The starting design is a nanobody that rests its CDR3 loop against a strand and neighbouring helices of YdfG, an NADP-dependent 3-hydroxy acid dehydrogenase from unclassified Muribaculaceae. Every structure and effect on binding described here is a computed estimate, and none has been measured.

Target sequence, possibly one domain of the protein: MNILIIGATSGIGHCLWKYYVAKDHNVIVTGRRKELLENMAKNFPEHTHAILCDISHTKLLDNALASIIHKYGQIDLAIVCAGIGELNPNLDVETELSTLSVNVMGWANAVASIYRVFERQKSGHLVTVTSVQPSAIAY

Starting nanobody: QVQLVESGGGLVQSGDSLRLSCTASGRTFIIDKMGWYRQAPGKRRELVADISRGGSTDYADSVKGRFTISRDNTKDTVYLQMNSLKPEDTAVYYCNAATKEILFNYWGKGTQVTVSS

This is the structural model for those sequences.
């Protein structure tokens, strides 16, 4: 499968990346932290495909998704973890609130952009990770 | 749309030197990082060395002091000078390139390096 994980550099997204690359799936990982993405791609270079992308910018995300489709043909599964995994363990309320605000906009933008991709493909599964209950959208 | 063409592999004896080269073509964007990975039989592909467009380098511990990466940005060509080769350096060596805007890993077809004792 070709699996897109948004928010793959920490938390649940990072664990899912390791799980799927160990099963020989192609895993496309996105995030804002170039160094973390490069390290992931260096550790599993055959199955890890990194995209440096701020998902809060619709045009950048749409261009990134178009490039993935051009290179891999389609996206079979998309997992959106942004904002949850990147909020890792600091209890600083001011930092958490600022990060949540940016990630809510990016999360909504990612879901909308992925939905448009799957609508054109007539296929694909979208999973969102929100607190403890993941959601899925299928065609 | 980036195509990578490697050259310079072969069969050599322990202690010998080889120089690999790789040229990127089909460029409609800037190649940011180029490098070399290797894969021995039954092992996963591993980083050997990479170099950014600005000249910043990274090396695997097992090749530090023996291998030197360099690049010519005007030709989009990366070189790997491999000195003091050991039998454990035997692998298929893959050229790798990443673009500035999207860190896709583009791969060459690989070139065999065999170091006999």
């Amino acid at each position: 499968m070709n699996i897109l994980i948004i928010g793959a550099t920490s938390g649940i997204g990072h664990c899912l990346w390791k799980y799927y690359v160990a099963k020989d799936h192609n895993v496309i990982v996105t995030g804002r932290r170039k160094e973390l993405l490069e390290n992931m791609a260096k550790n599993f270079p055959e199955h890890t495909h990194a995209i440096l992308c701020d998902i809060s910018h619709t045009k950048l995300l749409d261009n990134a998704l178009a490039s993935i489709i051009h290179k891999y043909g389609q996206i079979d599964l998309a997992i959106v973890c942004a904002g949850i995994g990147e909020l890792n363990p600091n209890l600083d309320v001011e930092t958490e609130l600022s990060t949540l605000s940016v990630n809510v906009m990016g999360w909504a933008n990612a879901v909308a952009s992925i939905y448009r991709v799957f609508e054109r493909q007539k296929s694909g599964h979208l999973v969102t990770v929100t607190s403890v209950q993941p959601s899925a959208i299928a065609y | 749309q980036v195509q990578l063409v490697e050259s310079g592999g072969g069969l050599v004896q322990s202690g010998d030197s080889l120089r690999l080269s790789c040229t990127a073509s089909g460029r409609t964007f800037i190649i940011d990082k180029m490098g070399w990975y290797r894969q021995a039989p039954g092992k996963r592909r591993e980083l050997v060395a990479d170099i950014s467009r600005g000249g910043s380098t990274d090396y695997a511990d097992s090749v530090k002091g023996r291998f030197t990466i360099s690049r010519d940005n005007t030709k989009d060509t990366v070189y790997l000078q491999m000195n003091s080769l050991k039998p454990e350096d035997t692998a298929v060596y893959y050229c790798n390139a990443a673009t500035k805007e999207i860190l896709f890993n583009y791969w060459g077809k690989g070139t065999q390096v065999t170091v006999s004792s």

Residues are numbered sequentially along each chain, not by an antibody scheme. In CDR3, Ile102, Leu103 and Phe104 cover the target's Ala50–Leu52 strand, and Asn105 reaches target Lys71. CDR1 residues Asp32 and Lys33 form salt bridges with target Lys34 and Glu38, while CDR2 residues Asp50 and Asp58 both pair with target Lys42. Framework residues Tyr37, Arg45 and Trp107 surround target Pro45.

All mutations are in the nanobody. Each variant is built on and compared with the reference, the best design so far.

Problem: True or false: Asp50→Ser, Asn105→Tyr and Tyr106→Lys together change predicted binding very little.

Solution: False; predicted binding deteriorates. In the reference, Asp50 pairs with target Lys42, Asn105 hydrogen-bonds through its backbone to target Lys71, and Tyr106 grazes that same lysine. The variant has no reliable pose. Losing a salt bridge and putting a positive charge near Lys71 could both hurt, but the three effects cannot be separated.

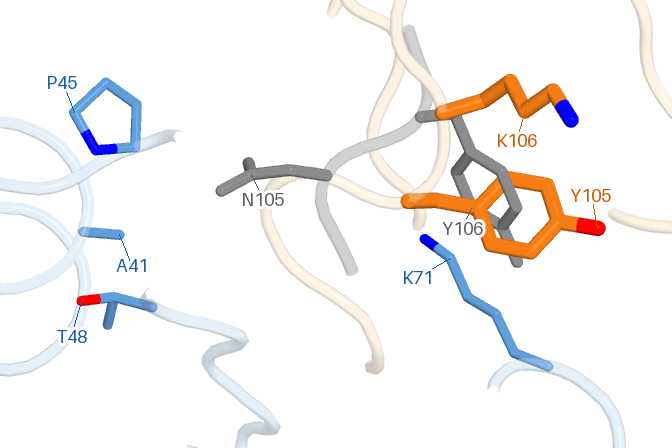
Asn105→Tyr and Tyr106→Lys near target Pro45, Thr48 and Lys71, with old side chains gray, new ones orange and target residues blue. Only one of the repeated predictions is pictured each time, with dashes for its possible hydrogen bonds; the text counts only contacts that most of the models share.

Problem: Is predicted binding worse or better with Leu103→Pro?

Solution: Worse. Leu103 lies against target Lys34, Ala50 and Leu52 and makes a backbone hydrogen bond with Ala50. With proline, the model cannot place the nanobody with confidence. Proline lacks a backbone NH and restricts the chain's shape, which probably suits a residue running alongside a strand poorly.

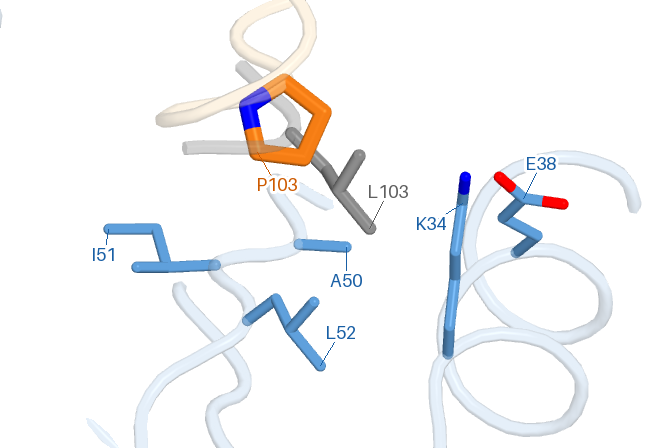
Leu103→Pro beside target Lys34, Ala50 and Leu52.

Problem: Where does the Phe104→Asp variant stand relative to the reference in predicted binding?

Solution: About level. Phe104 leans on target Ile51, Ser67 and Lys71, whereas aspartate forms a salt bridge with Lys71. The charge pair seems to make up for the lost packing, so an aromatic ring appears dispensable here. The reference is unchanged.

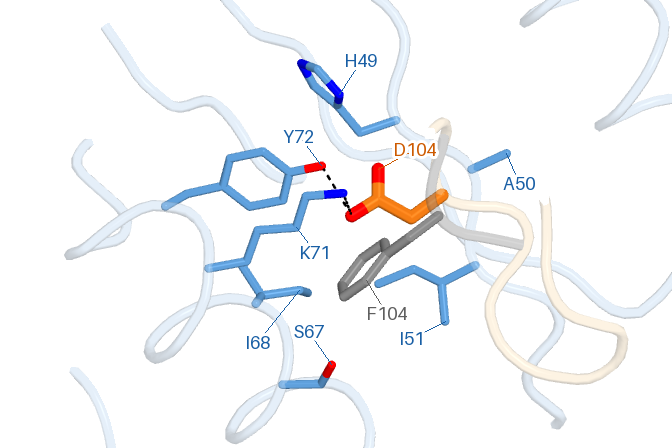
Phe104→Asp near target Ile51, Ser67 and Lys71.

Problem: True or false: Ile102→Lys makes little difference to predicted binding.

Solution: False; the prediction worsens. Ile102 rests on target Ile51, and the lysine variant finds no dependable pose. A charged group is probably costly against this nonpolar part of the strand.

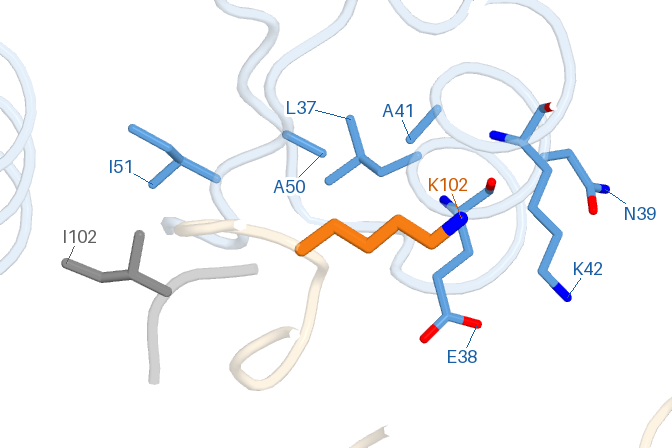
Ile102→Lys, with the variant laid onto the earlier design's pose, shown with target Glu38, Ala50 and Ile51.

Problem: Is binding expected to be worse or better with Asp50→Lys and Leu103→Trp?

Solution: Worse. The model settles on no clear arrangement. A lysine in place of Asp50 could turn attraction to target Lys42 into repulsion, and tryptophan may be too bulky for Leu103's place on the strand. Either or both could be responsible.

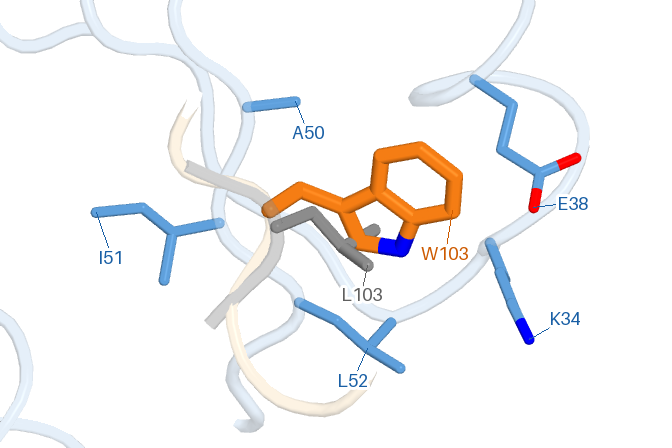
Leu103→Trp near target Lys34, Glu38, Ala50 and Leu52.

Problem: Where does Ile102→Pro leave predicted binding relative to the reference?

Solution: Behind it. Isoleucine's contact with target Ile51 gives way to an uncertain pose. Proline is also nonpolar, so the likelier problems are its short reach and its constraint on the CDR3 backbone.

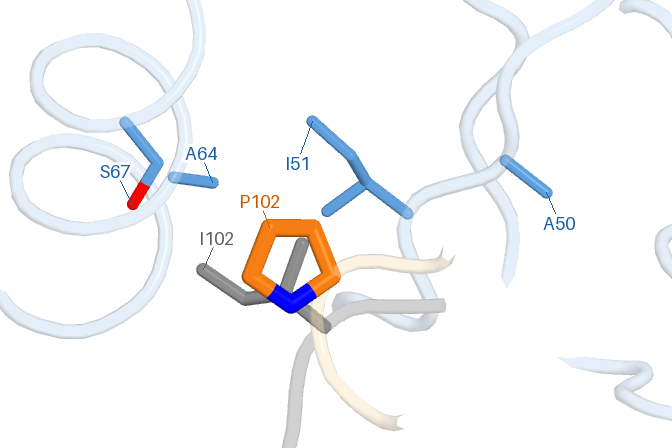
Ile102→Pro near target Ile51, Ala64 and Ser67.

Problem: True or false: Leu103→His changes computed binding very little.

Solution: True. Histidine only brushes target Glu38, Ala50, Ile51 and Leu52, without leucine's close packing or its backbone bond to Ala50. The contacts do not explain why this costs so little, but they suggest that proline's setback here involves more than one lost hydrogen bond. Leucine stays.

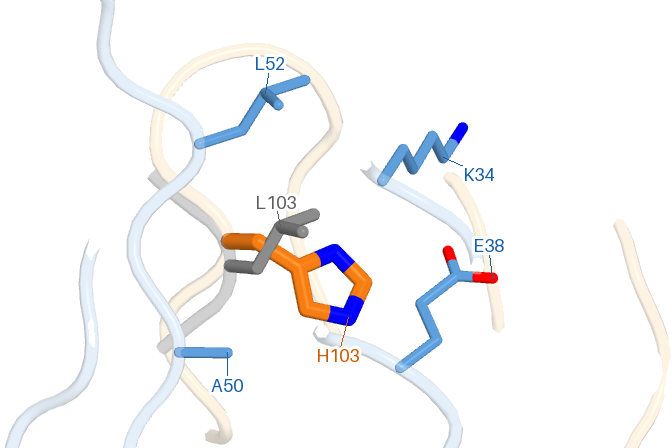
Leu103→His beside target Lys34, Glu38, Ala50 and Leu52.

Problem: Does Lys33→Pro make predicted binding worse or better?

Solution: Worse. Lys33 in CDR1 pairs with target Glu38, although it also lies near the like charge of target Lys42. Proline yields no trustworthy pose. Any relief from repulsion is apparently outweighed by the lost salt bridge, a distorted backbone, or both.

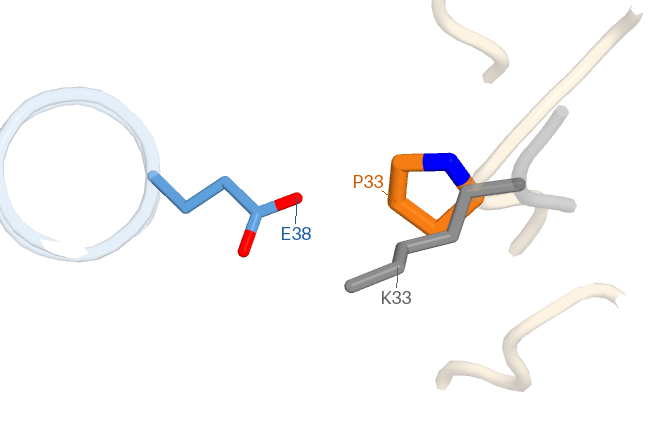
Lys33→Pro with target Glu38.

Problem: Where does a variant with Lys100→Asp and Ile102→Leu stand in predicted binding?

Solution: Ahead, and it becomes the reference. CDR3 position 100 makes no lasting target contact with either side chain, and Leu102 rests on target Ile51 as isoleucine does. Framework Leu47 loses its contact with target Lys42. None of this explains the gain, and neither mutation can be credited alone.

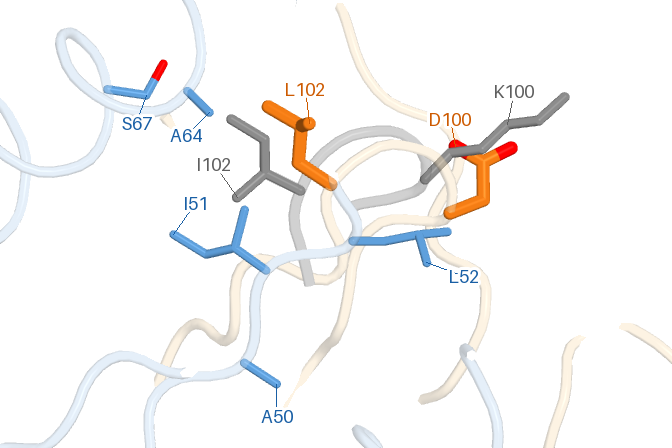
Ile102→Leu and Lys100→Asp near target Ile51, Leu52 and Ala64.

Problem: True or false: Glu101→Leu, Phe104→Asn and Asn105→Tyr leave predicted binding much as it is.

Solution: False; predicted binding improves, and all three are carried forward. Where Glu101 only skims target Leu52, Leu101 forms a backbone hydrogen bond with it. Leu103 regains its backbone bond to target Ala50, so CDR3 now grips the strand at two points.

Position 104 leaves target Ile51 and Ser67, and its asparagine instead touches target Ala41 and bonds to the backbone of target Thr48. Tyr105 keeps the backbone bond to target Lys71, lies against Ser67 and Lys71, and bonds to the Ser67 backbone. Framework Gln39 also gains a hydrogen bond to target Glu46. The gain belongs to the set, and plausibly reflects a better-seated loop.

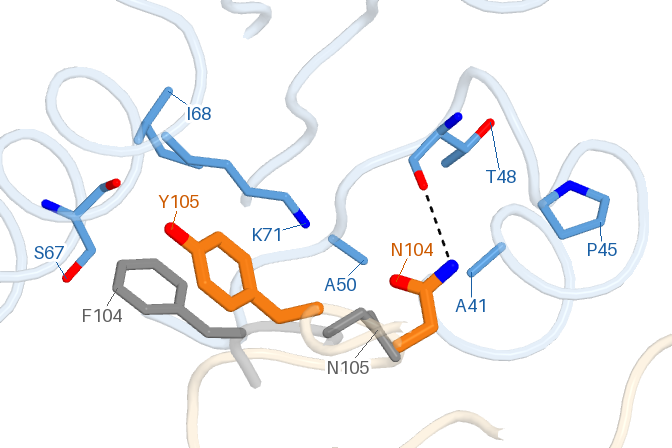
Phe104→Asn and Asn105→Tyr, with the old binder laid onto the new pose, near target Ala41, Thr48, Ser67 and Lys71.

Problem: Is modelled binding worse or better with Asp58→Glu and Leu103→Tyr?

Solution: Much worse. In the reference, Asp58 pairs with target Lys42, and Leu103 sits against target Leu37 and Ala50. The variant has no convincing pose. Glutamate keeps the charge but lengthens the side chain, while tyrosine may crowd the strand. Crowding would fit the earlier tryptophan result, but neither large ring is tested alone.

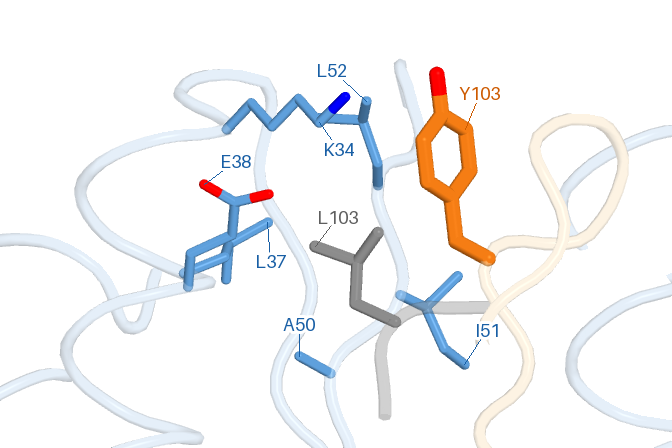
Leu103→Tyr, with the variant laid onto the earlier design's pose, near target Leu37, Ala50 and Leu52.

Problem: Where do Asp100→Lys and Leu102→Tyr put predicted binding relative to the reference?

Solution: Far behind. Asp100 lightly touches target Leu52, and Leu102 skims target Ala50, Ile51, Ala64 and Ser67. Such light contacts do not explain why the pose becomes unreliable. The charge reversal may be unfavorable near target Lys34, or the ring may disturb the loop in this combination.

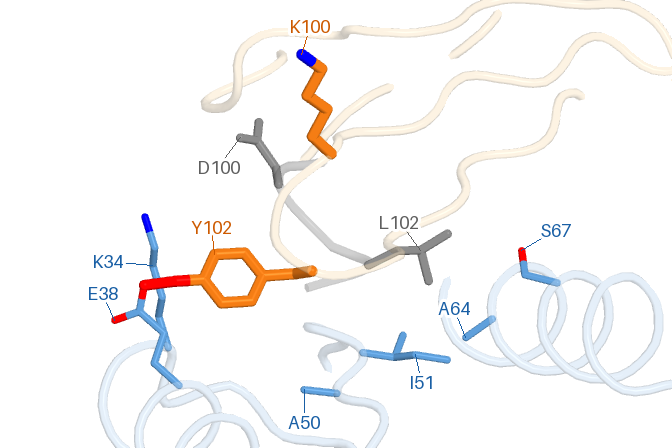
Leu102→Tyr and Asp100→Lys, shown with target Lys34, Ile51, Ala64 and Ser67.

Problem: True or false: Phe29→Asp has little effect on predicted binding.

Solution: False; the prediction improves, giving a new reference. Neither side chain at this CDR1 position holds a contact with the target. Elsewhere, framework Arg44 gains a hydrogen bond to the backbone of target Ala22, Leu103 meets target Glu38, and Asn104 loses its bond to target Thr48. The benefit is presumably indirect, perhaps through loop shape or overall charge.

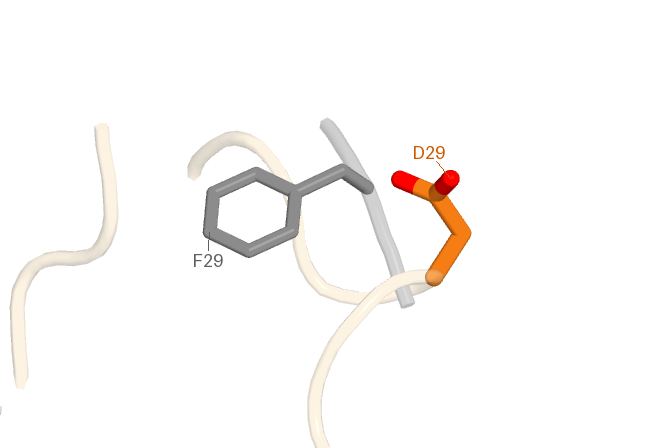
Phe29→Asp, with no target residue close enough to be drawn.

Problem: Is predicted binding worse or better with Asn104→Leu?

Solution: Much worse. Asn104 now touches target Ala41 and hydrogen-bonds to its backbone, whereas leucine holds no contact. Leu101 also leaves target Ala64, Leu102 leaves target Ile68, and Tyr105 loses its bond to target Ser67. Phenylalanine is tolerated here in the earlier loop, so the preference for a small polar residue probably belongs to the newer arrangement of CDR3.

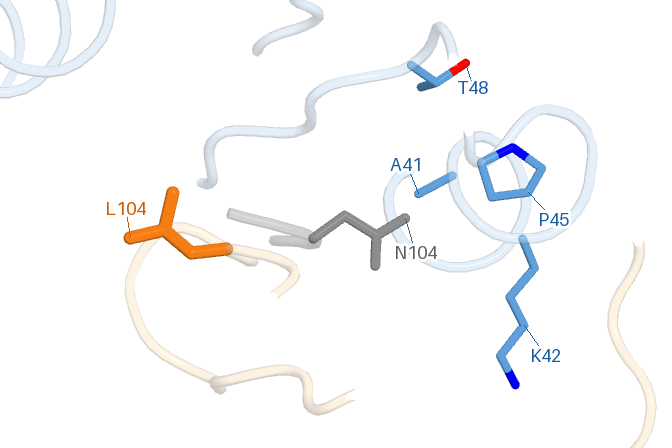
Asn104→Leu near target Ala41, Pro45 and Thr48.

Problem: Where does the Ala98→Gly variant stand in computed binding?

Solution: Ahead, so it becomes the reference. Neither residue at this position near the base of CDR3 steadily touches the target, and the contacts offer no explanation. Glycine may give the loop more freedom to settle.

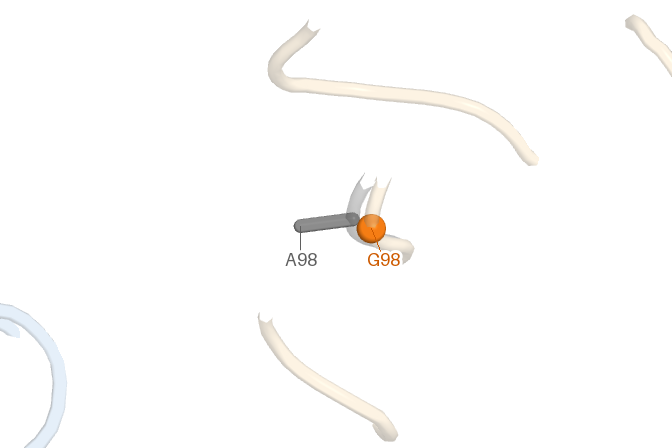
Ala98→Gly, with no target residue near enough to be shown.

Problem: True or false: Leu101→Glu and Tyr105→Asn change predicted binding very little.

Solution: False; predicted binding deteriorates sharply. Glu101 keeps the backbone bond with target Leu52 but lacks leucine's contact with target Ala64. Asn105 still holds target Lys71 and adds hydrogen bonds to target Ala50 and Tyr72, but gives up tyrosine's contacts with target Ser67 and Ile68.

Leu102 slips from Ala64 and Ile68 to target Ile51, Arg45 loses its salt bridge with target Glu46, and Asp100 gains one with target Lys34. The new polar contacts apparently cannot replace the packing along the helix.

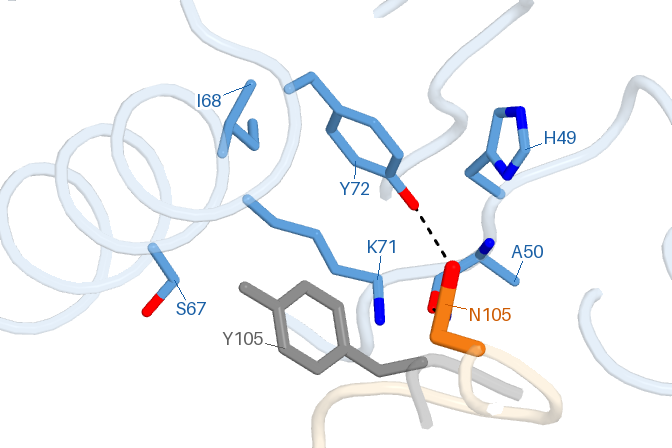
Tyr105→Asn near target Ala50, Ser67, Ile68, Lys71 and Tyr72.

Problem: Is predicted binding worse or better with Leu101→Glu, Leu102→Tyr and Tyr105→Asn?

Solution: Worse. Glu101 again keeps its bond to target Leu52 while leaving target Ala64, and Asn105 holds only target Lys71. Tyr102 lies against target Ile51 and Ser67, where leucine covers Ala64 and target Ile68. The drop is milder than with the previous pair alone, so tyrosine can be accommodated at 102 and may restore some packing in this setting.

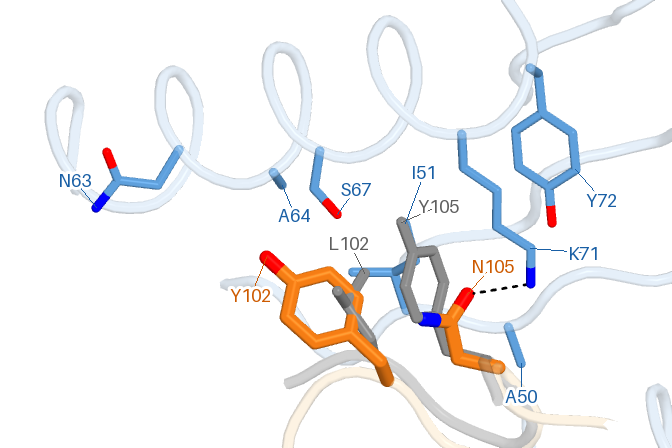
Leu102→Tyr and Tyr105→Asn near target Ile51, Ala64, Ser67 and Lys71.

The best design overall is the Ala98→Gly variant, which also carries Phe29→Asp, Lys100→Asp, Glu101→Leu, Ile102→Leu, Phe104→Asn and Asn105→Tyr. It is predicted to bind far better than the start, and its interface is modelled with confidence.

Final nanobody: QVQLVESGGGLVQSGDSLRLSCTASGRTDIIDKMGWYRQAPGKRRELVADISRGGSTDYADSVKGRFTISRDNTKDTVYLQMNSLKPEDTAVYYCNAGTDLLLNYYWGKGTQVTVSS

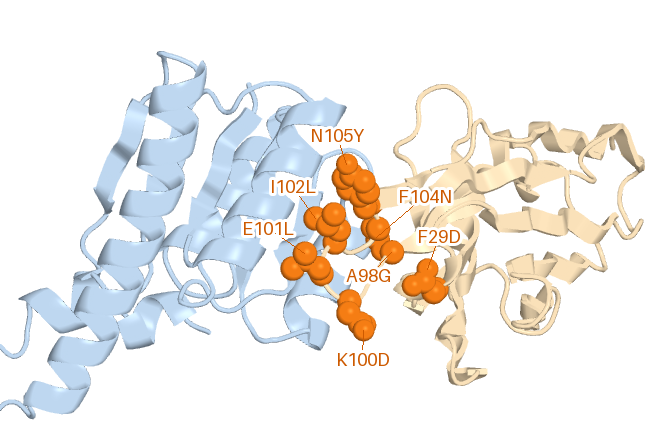
The whole final complex, with the target pale blue, the nanobody pale orange and side chains that differ from the start as orange spheres.

For this target, the predictions favor a CDR3 whose backbone bonds to target Leu52 and Ala50 through positions 101 and 103. They favor leucines at 101 and 102 and tyrosine at 105, which together cover the helix at target Ala64, Ser67, Ile68 and Lys71. In that arrangement, leucine suits 103, and the small, polar asparagine suits 104 beside target Ala41. Asp29 and Gly98 appear to help indirectly, and Asp100 belongs to a favorable pair of mutations.

Around the loop, the favored design keeps complementary charges: Asp32 for target Lys34, Lys33 for target Glu38, Asp50 and Asp58 for target Lys42, Arg44 for target Asp24, and Arg45 for target Glu46. Tyr37 and Trp107 provide aromatic cover for target Pro45.

The predictions argue against proline at 33, 102 or 103, lysine at 102, leucine at 104 in the final arrangement, and returning 101 and 105 together to polar residues. Large rings at 103 and changes to Asp50 or Asp58 also call for caution, although they are tested only alongside other mutations.